# Mutations in a minibinder against YPT35

The target is the endosomal/vacuolar adapter protein YPT35 from Saccharomycetales.

Target sequence: MPITDPNHTHTNQNISQLEILAPVPITLNDNVSDGQDIFSDSSNPVWCISCYIGEPTIIQGANGGKYALWTIEFETTRRTKFKIRKRFNDFIELRGKLLKYQRETVIPELPPKTMIFQDRFNVTFLQKRRKALEYWISSVVLNPVLGGKEEVKRFVLDGWNP

Starting binder sequence: DLENMTNIERIERIIELADEGVDVKKLSDEVPGLEVEILDEDEEPPYDDGLEVETPSGDILYIYPEDDGLKAYVRLAQ

A model of the two together, with the target as the first chain:
Amino acid sequence: MPITDPNHTHTNQNISQLEILAPVPITLNDNVSDGQDIFSDSSNPVWCISCYIGEPTIIQGANGGKYALWTIEFETTRRTKFKIRKRFNDFIELRGKLLKYQRETVIPELPPKTMIFQDRFNVTFLQKRRKALEYWISSVVLNPVLGGKEEVKRFVLDGWNP
Amino acid sequence: DLENMTNIERIERIIELADEGVDVKKLSDEVPGLEVEILDEDEEPPYDDGLEVETPSGDILYIYPEDDGLKAYVRLAQ
């Protein structure tokens, strides 16, 4: 009898004992709340079921600068896939914007920046960074508290350099 | 300006419509400011850094900004 997803369609022919007092019947002591409370994991619907980062593209800048460009692929709950491209600094910027939510959830740490001497294009380094960035972005977009925030939406949907 | 839709809003709408199974050839009717061009079999999209969207049916959209909105080049699924 609880109002659930759209596929509860017909009258509840086998009315359970739970109909006693439940305009919002809680399926077994789940904290289904119709209000905004700080413990609701459903404040934003989770739109993403997976993401991962493949091998980076190494870009040689016009001034001799060199950086890794990371392609992130997201898959939605309805199986649309989309790919965006980001630099490590873009992740740093997003994390900075998410720190205002640290009262509500843990904001994961990014892998450390490289020092000027380190060979940040070594294959082993890039593989370690790929895994760390994949874990990081997954932890953000799959987190019900963070994944629907405007800052994440903008990061995910703004795949171009302005 | 005829509408206040941003490109981020257009992209969000494109992904929503892909999730709903809308025919990609008709996306320009549903998304204001989106121009759609279907790629021939041997054509490649003009950019390698655009937003890439693959629908559940396997159509691939390559999307990038234009002066007044977005342009999508579409590779239809086989």

All structures and outcomes described here are computed predictions, and none has been measured experimentally.

## Trial 1: E54D

For E54D, predicted binding is lower than for the parent, the best design so far, which here is the starting binder. Glu54, in the binder's second strand, pairs backbone to backbone with target Lys81. Aspartate keeps that hydrogen bond but places its carboxylate near target Glu73, so charge repulsion may explain the loss.

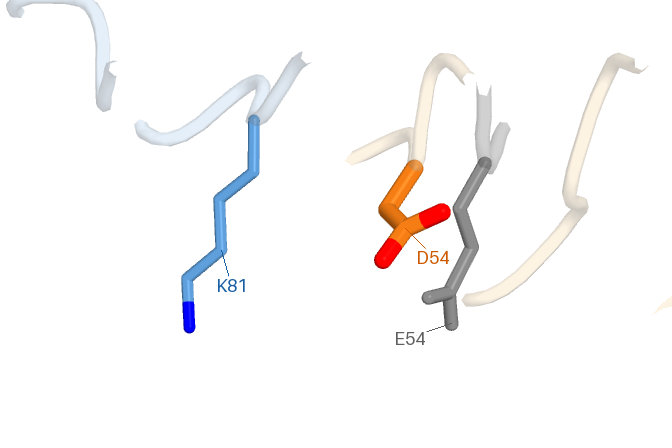
E54D beside target Lys81, with the old side chain in gray, the new one in orange and the target in blue. Dashes in these pictures mark polar contacts in a single prediction; the text goes by what most predictions agree on, which may be fewer bonds.

## Trial 2: L51I

L51I yields a binder predicted to grip the target more firmly, and it becomes the parent. Leu51, also in the second strand, rests against target Trp160. Isoleucine reaches Gly159 as well, and binder Asn7 gains contact with Trp160. A β-branched side chain, well suited to strands, probably fits this spot more snugly.

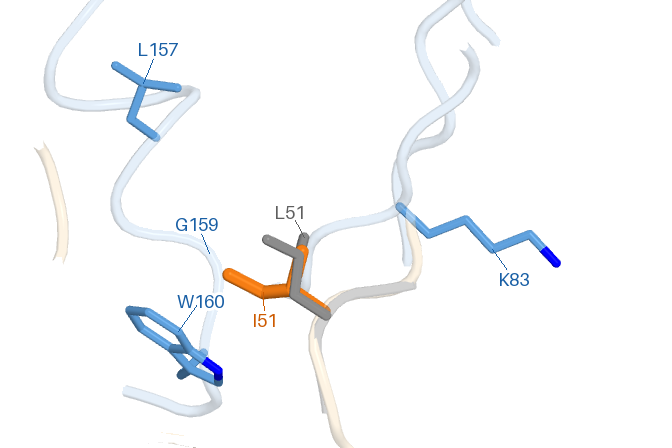
L51I with target Leu157, Gly159 and Trp160, the old binder superimposed on the new pose.

## Trial 3: I15V, D49K and I51P

The combination of I15V, D49K and I51P hurts predicted binding, and the binder docks differently. In the first helix, Val15 exchanges isoleucine's contacts with target Ile38 and Phe82 for Thr80. Loop residue 49 remains peripheral. Pro51 moves from target Gly159 and Trp160 to Phe82, Ile84 and Leu157. Proline lacks a backbone NH and could disturb the strand, although its effect is not isolated.

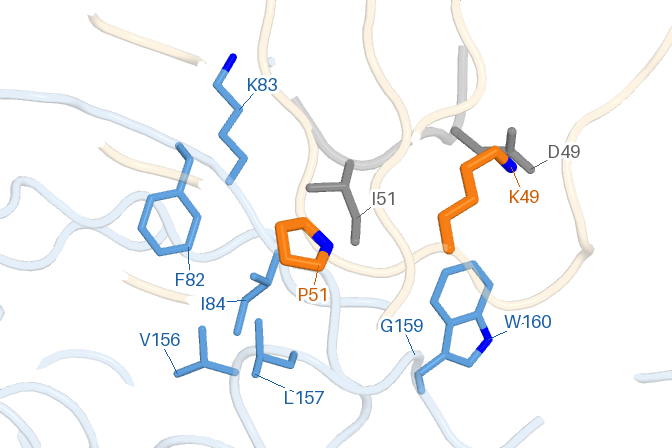
I51P and D49K with target Phe82, Ile84, Leu157, Gly159 and Trp160.

## Trial 4: I11L, A18L and I63V

With I11L, A18L and I63V, modelled binding is lower. Leu11 preserves the first helix's contacts with target Leu157 and Trp160, and Val63, in the third strand, keeps a backbone hydrogen bond to Trp160. The clearest difference is at binder position 18, where alanine sits against target Thr80 but the larger leucine only grazes it.

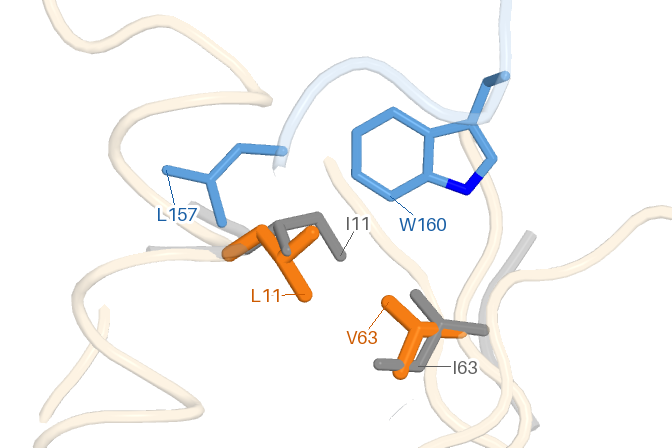
I11L and I63V near target Leu157 and Trp160.

## Trial 5: A18L

A18L alone gives a binder expected to hold the target far less firmly, with no reliable docking arrangement. Alanine's methyl group presumably lets the helix approach target Thr80 more closely than leucine allows. The contacts do not explain why the penalty is milder alongside the other mutations of trial 4.

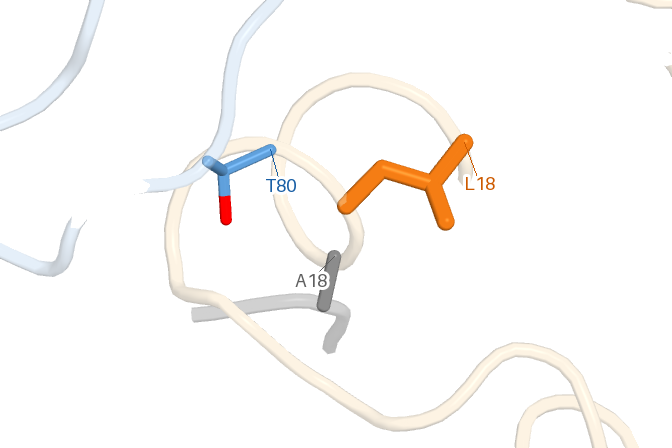
A18L at target Thr80, with the variant superimposed on the parent's pose.

## Trial 6: I8R, E54Q and P65F

Together, I8R, E54Q and P65F severely hurt predicted binding and leave the pose uncertain. In the parent, Ile8 of the first helix contacts target Leu157 and Asp158, Glu54 pairs with Lys81, and Pro65 of the third strand lies against Trp160. Added charge at 8 or bulk at 65 could disrupt the packing, but the causes cannot be separated.

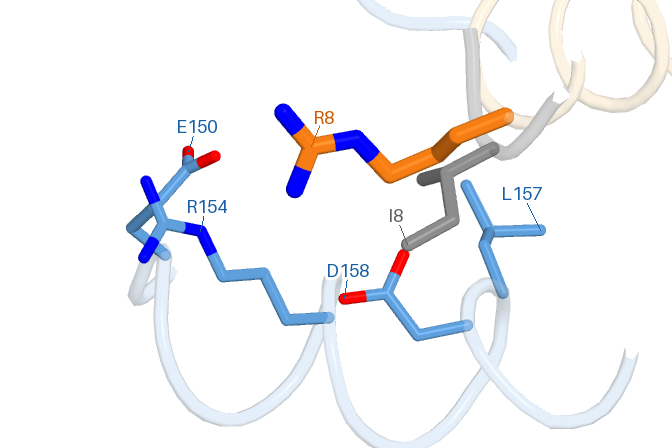
I8R near target Glu150, Arg154, Leu157 and Asp158.

## Trial 7: E12D, A18L and D49F

For E12D, A18L and D49F, computed binding is much lower, and no dependable pose emerges. The parent's Glu12, in the first helix, forms a salt bridge with target Lys153 and touches Asp37, Phe39 and Leu157. Aspartate may be too short to do the same, while position 49 has little contact to lose. Since A18L is so damaging alone, its companions cannot be judged.

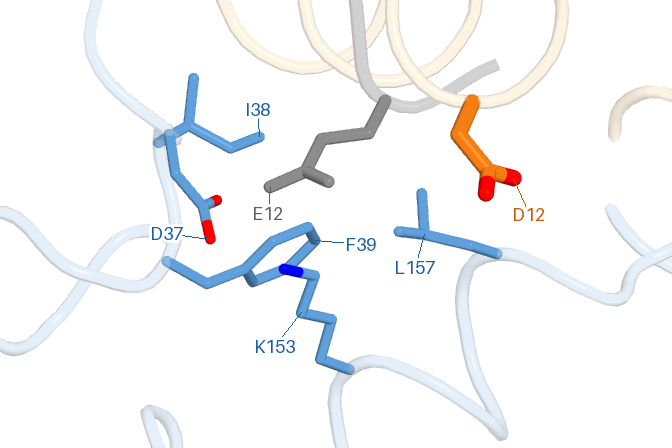
E12D near target Asp37, Phe39, Lys153 and Leu157, superimposed on the parent's pose.

## Trial 8: I11M, D19K and E20H

I11M, D19K and E20H yield a binder with a far weaker predicted grip and no settled placement. The parent's Ile11 contacts target Leu157 and Trp160, while Glu20 has no consistent partner. Asp19, in the same helix, hydrogen bonds to target Thr76 and Thr80 and lies against Arg78. Lysine cannot accept those bonds and would put positive charge beside the arginine, making it a plausible cause.

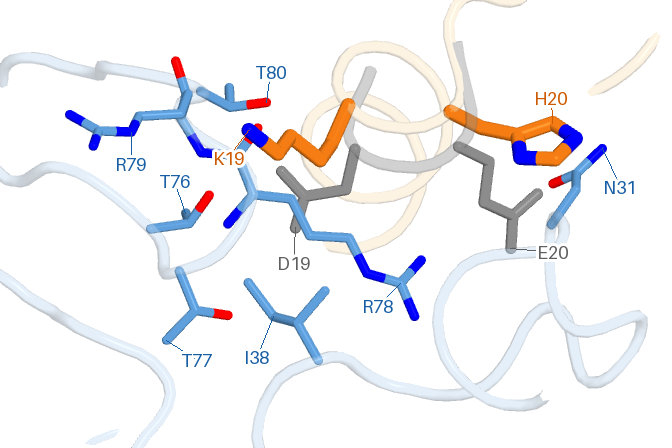
D19K and E20H near target Thr76, Arg78 and Thr80, superimposed on the parent's pose.

## Trial 9: E12Q, D19Q and G50E

The E12Q, D19Q and G50E changes greatly hurt modelled binding. Gln12 replaces an unfavorable like-charge pairing with a hydrogen bond to target Asp37, but loses the Lys153 salt bridge. Gln19 keeps the bond to Thr76 and loses those to Thr80. Glu50 gives up the loop glycine's backbone bond to target Arg85, and binder Pro56 leaves Arg79. These scattered losses may add up.

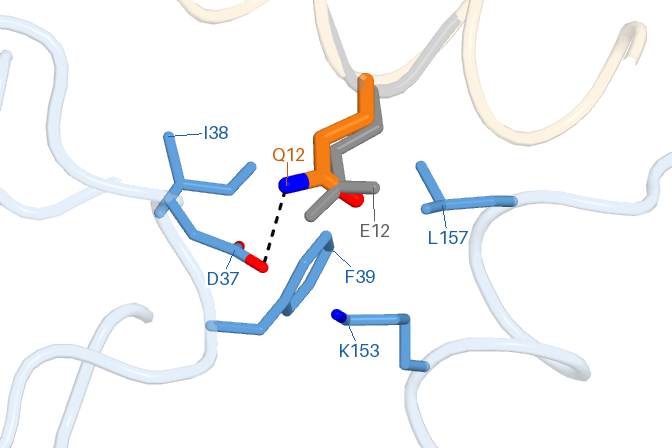
E12Q among target Asp37, Phe39, Lys153 and Leu157.

## Trial 10: D19E, V53A and L70M

With D19E, V53A and L70M, predicted binding is far lower and the docking is unresolved. Glutamate retains the charge of Asp19 but may overshoot the target's threonines. Alanine shrinks the second strand's contact surface for target Phe82, and methionine replaces a fourth-strand leucine that supports target Trp160. Even these modest substitutions appear poorly tolerated together.

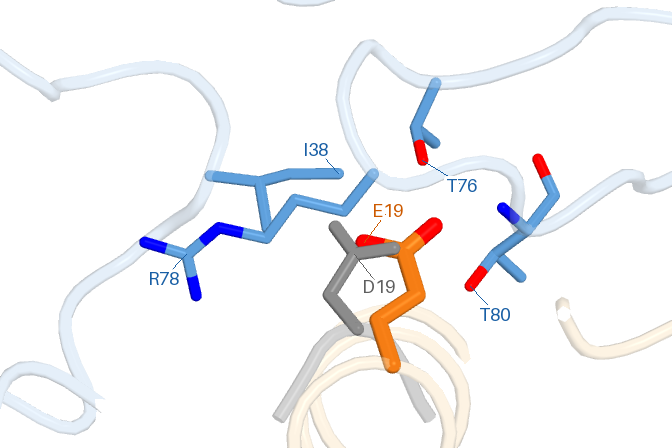
D19E near target Thr76, Arg78 and Thr80, superimposed on the parent's pose.

## Trial 11: I8P, E16R and E44P

I8P, E16R and E44P produce a binder expected to grip more firmly, and all three pass into the new parent. Glu16, in the first helix, lies close to target Asp37, whereas Arg16 rests against Ile38. Relief of that repulsion is a reasonable, though unisolated, explanation. Pro8 keeps contact with target Leu157 but not Asp158, and loop position 44 has no lasting contact in either design.

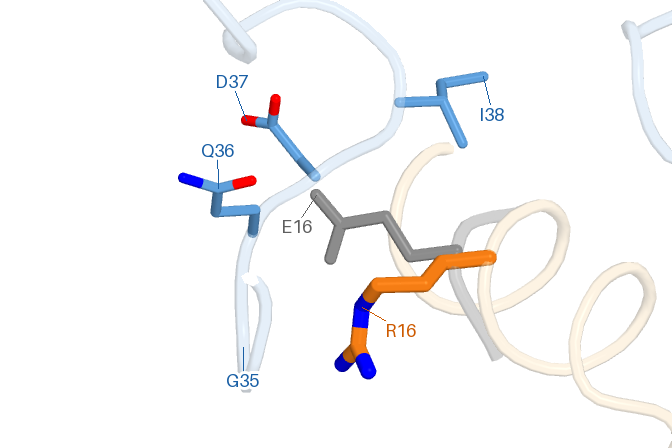
E16R beside target Gln36, Asp37 and Ile38.

## Trial 12: I51W, E52W and P65F

The combination of I51W, E52W and P65F badly hurts predicted binding. Trp51 leaves target Trp160 for Phe82, Ile84, Leu157 and Gly159. Trp52 preserves strand pairing with target Lys83 but sacrifices glutamate's salt bridge to it, and Phe65 scarcely reaches Trp160. Binder Ile11 and Ala18 also lose Trp160 and Thr80, respectively, suggesting that the large rings displace existing packing.

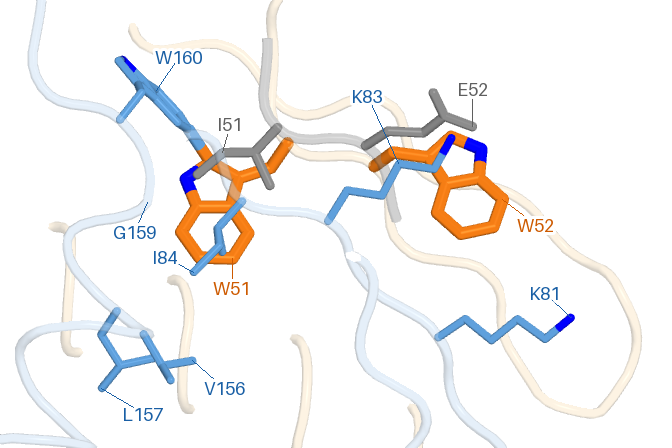
I51W and E52W with target Lys83, Ile84, Leu157 and Trp160.

## Trial 13: I11Y, D19H and I51W

For I11Y, D19H and I51W, computed binding is much lower. Tyr11 trades hydrophobic contacts with target Leu157 and Trp160 for a hydrogen bond to the Lys83 backbone. His19 bonds to Thr80 but no longer to Thr76, while Trp51 stays against Trp160. Binder Pro8 loses Leu157, and Glu12 loses Phe39 and its Lys153 salt bridge, as if the helix were pushed aside.

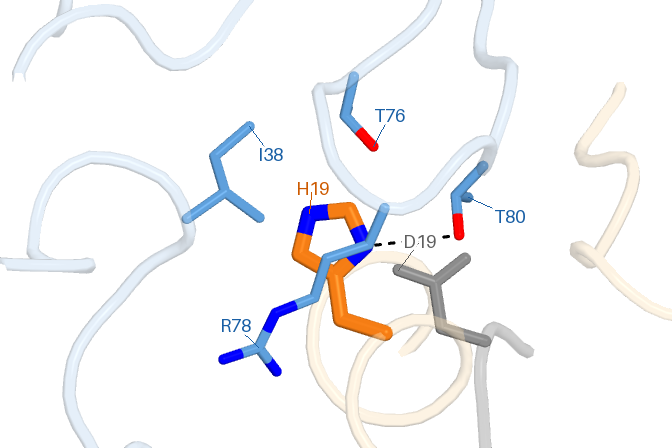
D19H among target Ile38, Thr76, Arg78 and Thr80.

## Trial 14: I15R

I15R yields a binder predicted to hold on far less firmly. Ile15 nestles against target Ile38 and Phe82, whereas arginine merely brushes Phe39, Thr76 and Thr80. Binder Ala18 loses its contact with Thr80, Asp19 its backbone bond to Thr80, and Asp49 its bond to Arg85. New contacts with target Phe82 and Lys81 do not compensate. This hydrophobic site seems unable to accommodate a long, charged side chain.

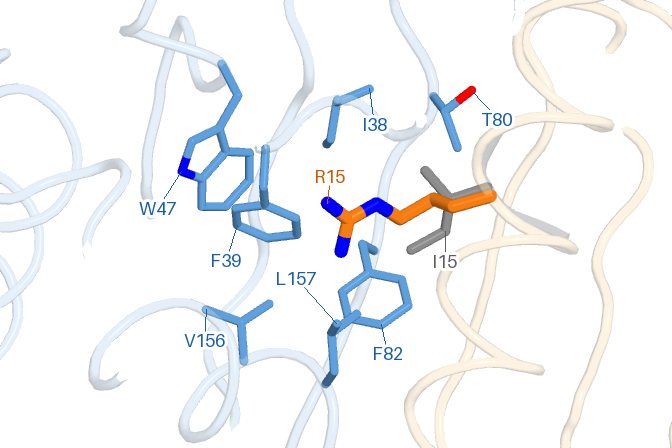
I15R near target Ile38, Phe39, Thr80 and Phe82.

## Trial 15: D1S, P8I and I63V

The D1S, P8I and I63V changes are roughly neutral for predicted binding, so the parent is retained. The binder's first residue has no steady contact either way. Ile8 regains target Asp158, and position 63 exchanges packing against Trp160 for a backbone hydrogen bond. Reverting Pro8 with no evident cost hints that it contributes little to the gain in trial 11.

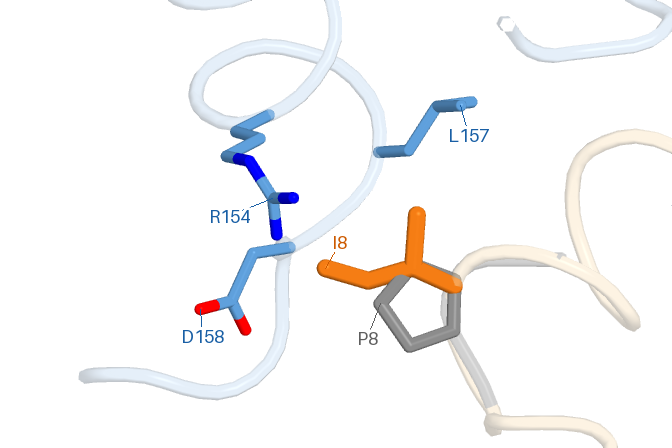
P8I near target Arg154, Leu157 and Asp158, the old binder superimposed on the new pose.

## Trial 16: I11M, R16Y and I51V

With I11M, R16Y and I51V, modelled binding is higher, and this variant becomes the parent. Met11 maintains contact with target Leu157 and Trp160, and Tyr16 with Ile38. Val51, still β-branched, touches Gly159 as well as Trp160, and binder Glu20 gains a salt bridge to target Arg78. No single mutation can be credited, but methionine's acceptance here points away from I11M as the cause in trial 8.

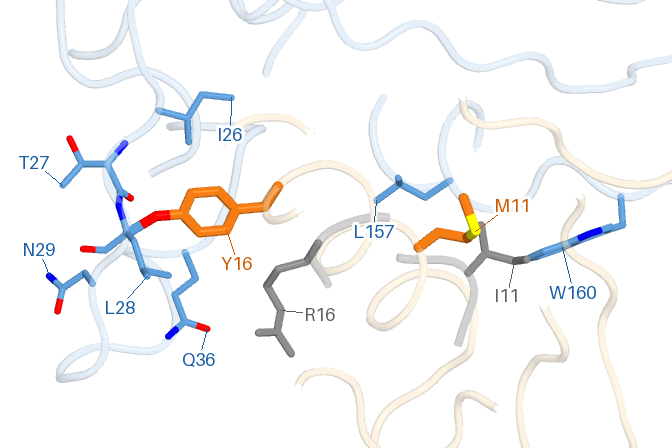
R16Y and I11M with target Leu28, Gln36, Leu157 and Trp160.

## Trial 17: R13I, D19T and E52R

R13I, D19T and E52R give a binder with a far weaker expected grip and no trustworthy pose. Arg13, in the first helix, has no regular target partner. Threonine removes the carboxylate that Asp19 presents to target Thr76 and Thr80. The parent's Glu52 forms salt bridges with target Lys83 and Arg85, both of which would probably repel arginine.

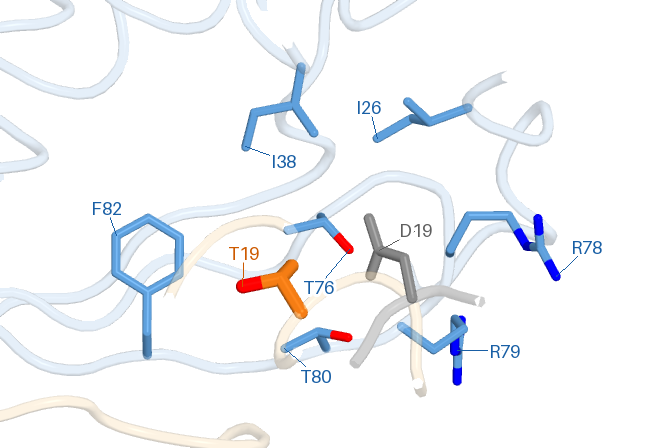
D19T near target Thr76, Arg78 and Thr80, superimposed on the parent's pose.

## Trial 18: Y16Q, D19L and E54R

Together, Y16Q, D19L and E54R severely hurt predicted binding and leave the pose undetermined. Glutamine removes the binder's aromatic ring from target Ile38, and leucine cannot form the side-chain hydrogen bonds of Asp19. Arg54 could still pair through its backbone, but would bring positive charge near target Lys81. Any of these may contribute.

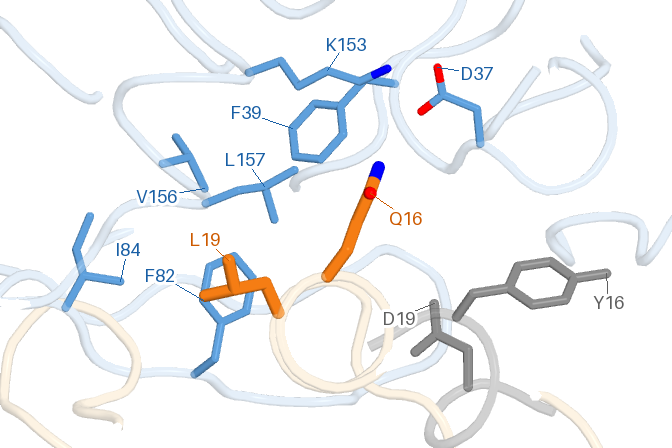
D19L and Y16Q with target Asp37, Phe39, Phe82 and Leu157, superimposed on the parent's pose.

## The final design

The best design is that of trial 16, carrying I8P, I11M, E16Y, E44P and L51V relative to the start. It is predicted to bind far better than the starting binder, and its interface is modelled with confidence.

Final binder sequence: DLENMTNPERMERIIYLADEGVDVKKLSDEVPGLEVEILDEDEPPPYDDGVEVETPSGDILYIYPEDDGLKAYVRLAQ

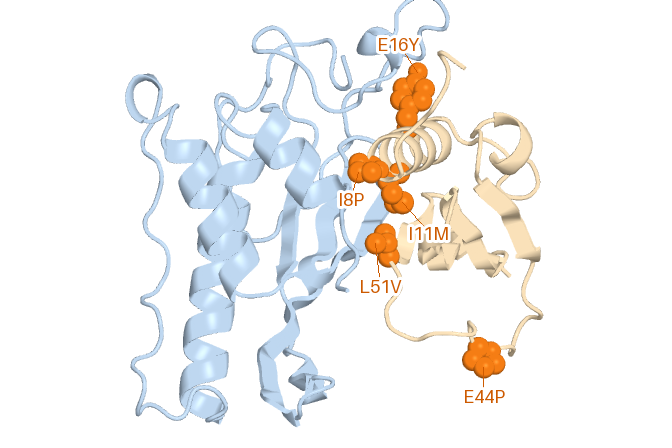
The final complex, with the target in pale blue, the binder in pale orange and the mutated side chains as orange spheres.

## What the target asks of a binder

The predictions favor a helix and a strand working together. On the binder's helix, they favor a non-aromatic hydrophobic residue at 11 for target Leu157 and Trp160, glutamate at 12 for Lys153, isoleucine at 15 for Ile38 and Phe82, and a small alanine at 18 against Thr80. Tyrosine or arginine at 16 appears preferable to an acid beside target Asp37. Asp19 seems central to engaging Thr76, Arg78 and Thr80, since every variant replacing it fares far worse, although each also carries other mutations.

On the strand, the models favor backbone pairing from binder Glu52 and Glu54 to target Lys83 and Lys81, with Glu52 also supplying salt bridges and Val53 covering Phe82. Position 51 suits isoleucine or valine, joining binder Pro65 and Leu70 around target Trp160, while Gly50 bonds to target Arg85.

The clearest predicted liabilities are leucine at 18, arginine at 15 and, less severely, aspartate at 54. Evidence from combined mutations also argues against large aromatic rings at 11, 51, 52 and 65, proline at 51, and positive charge facing the target's Arg78, Lys83 and Arg85.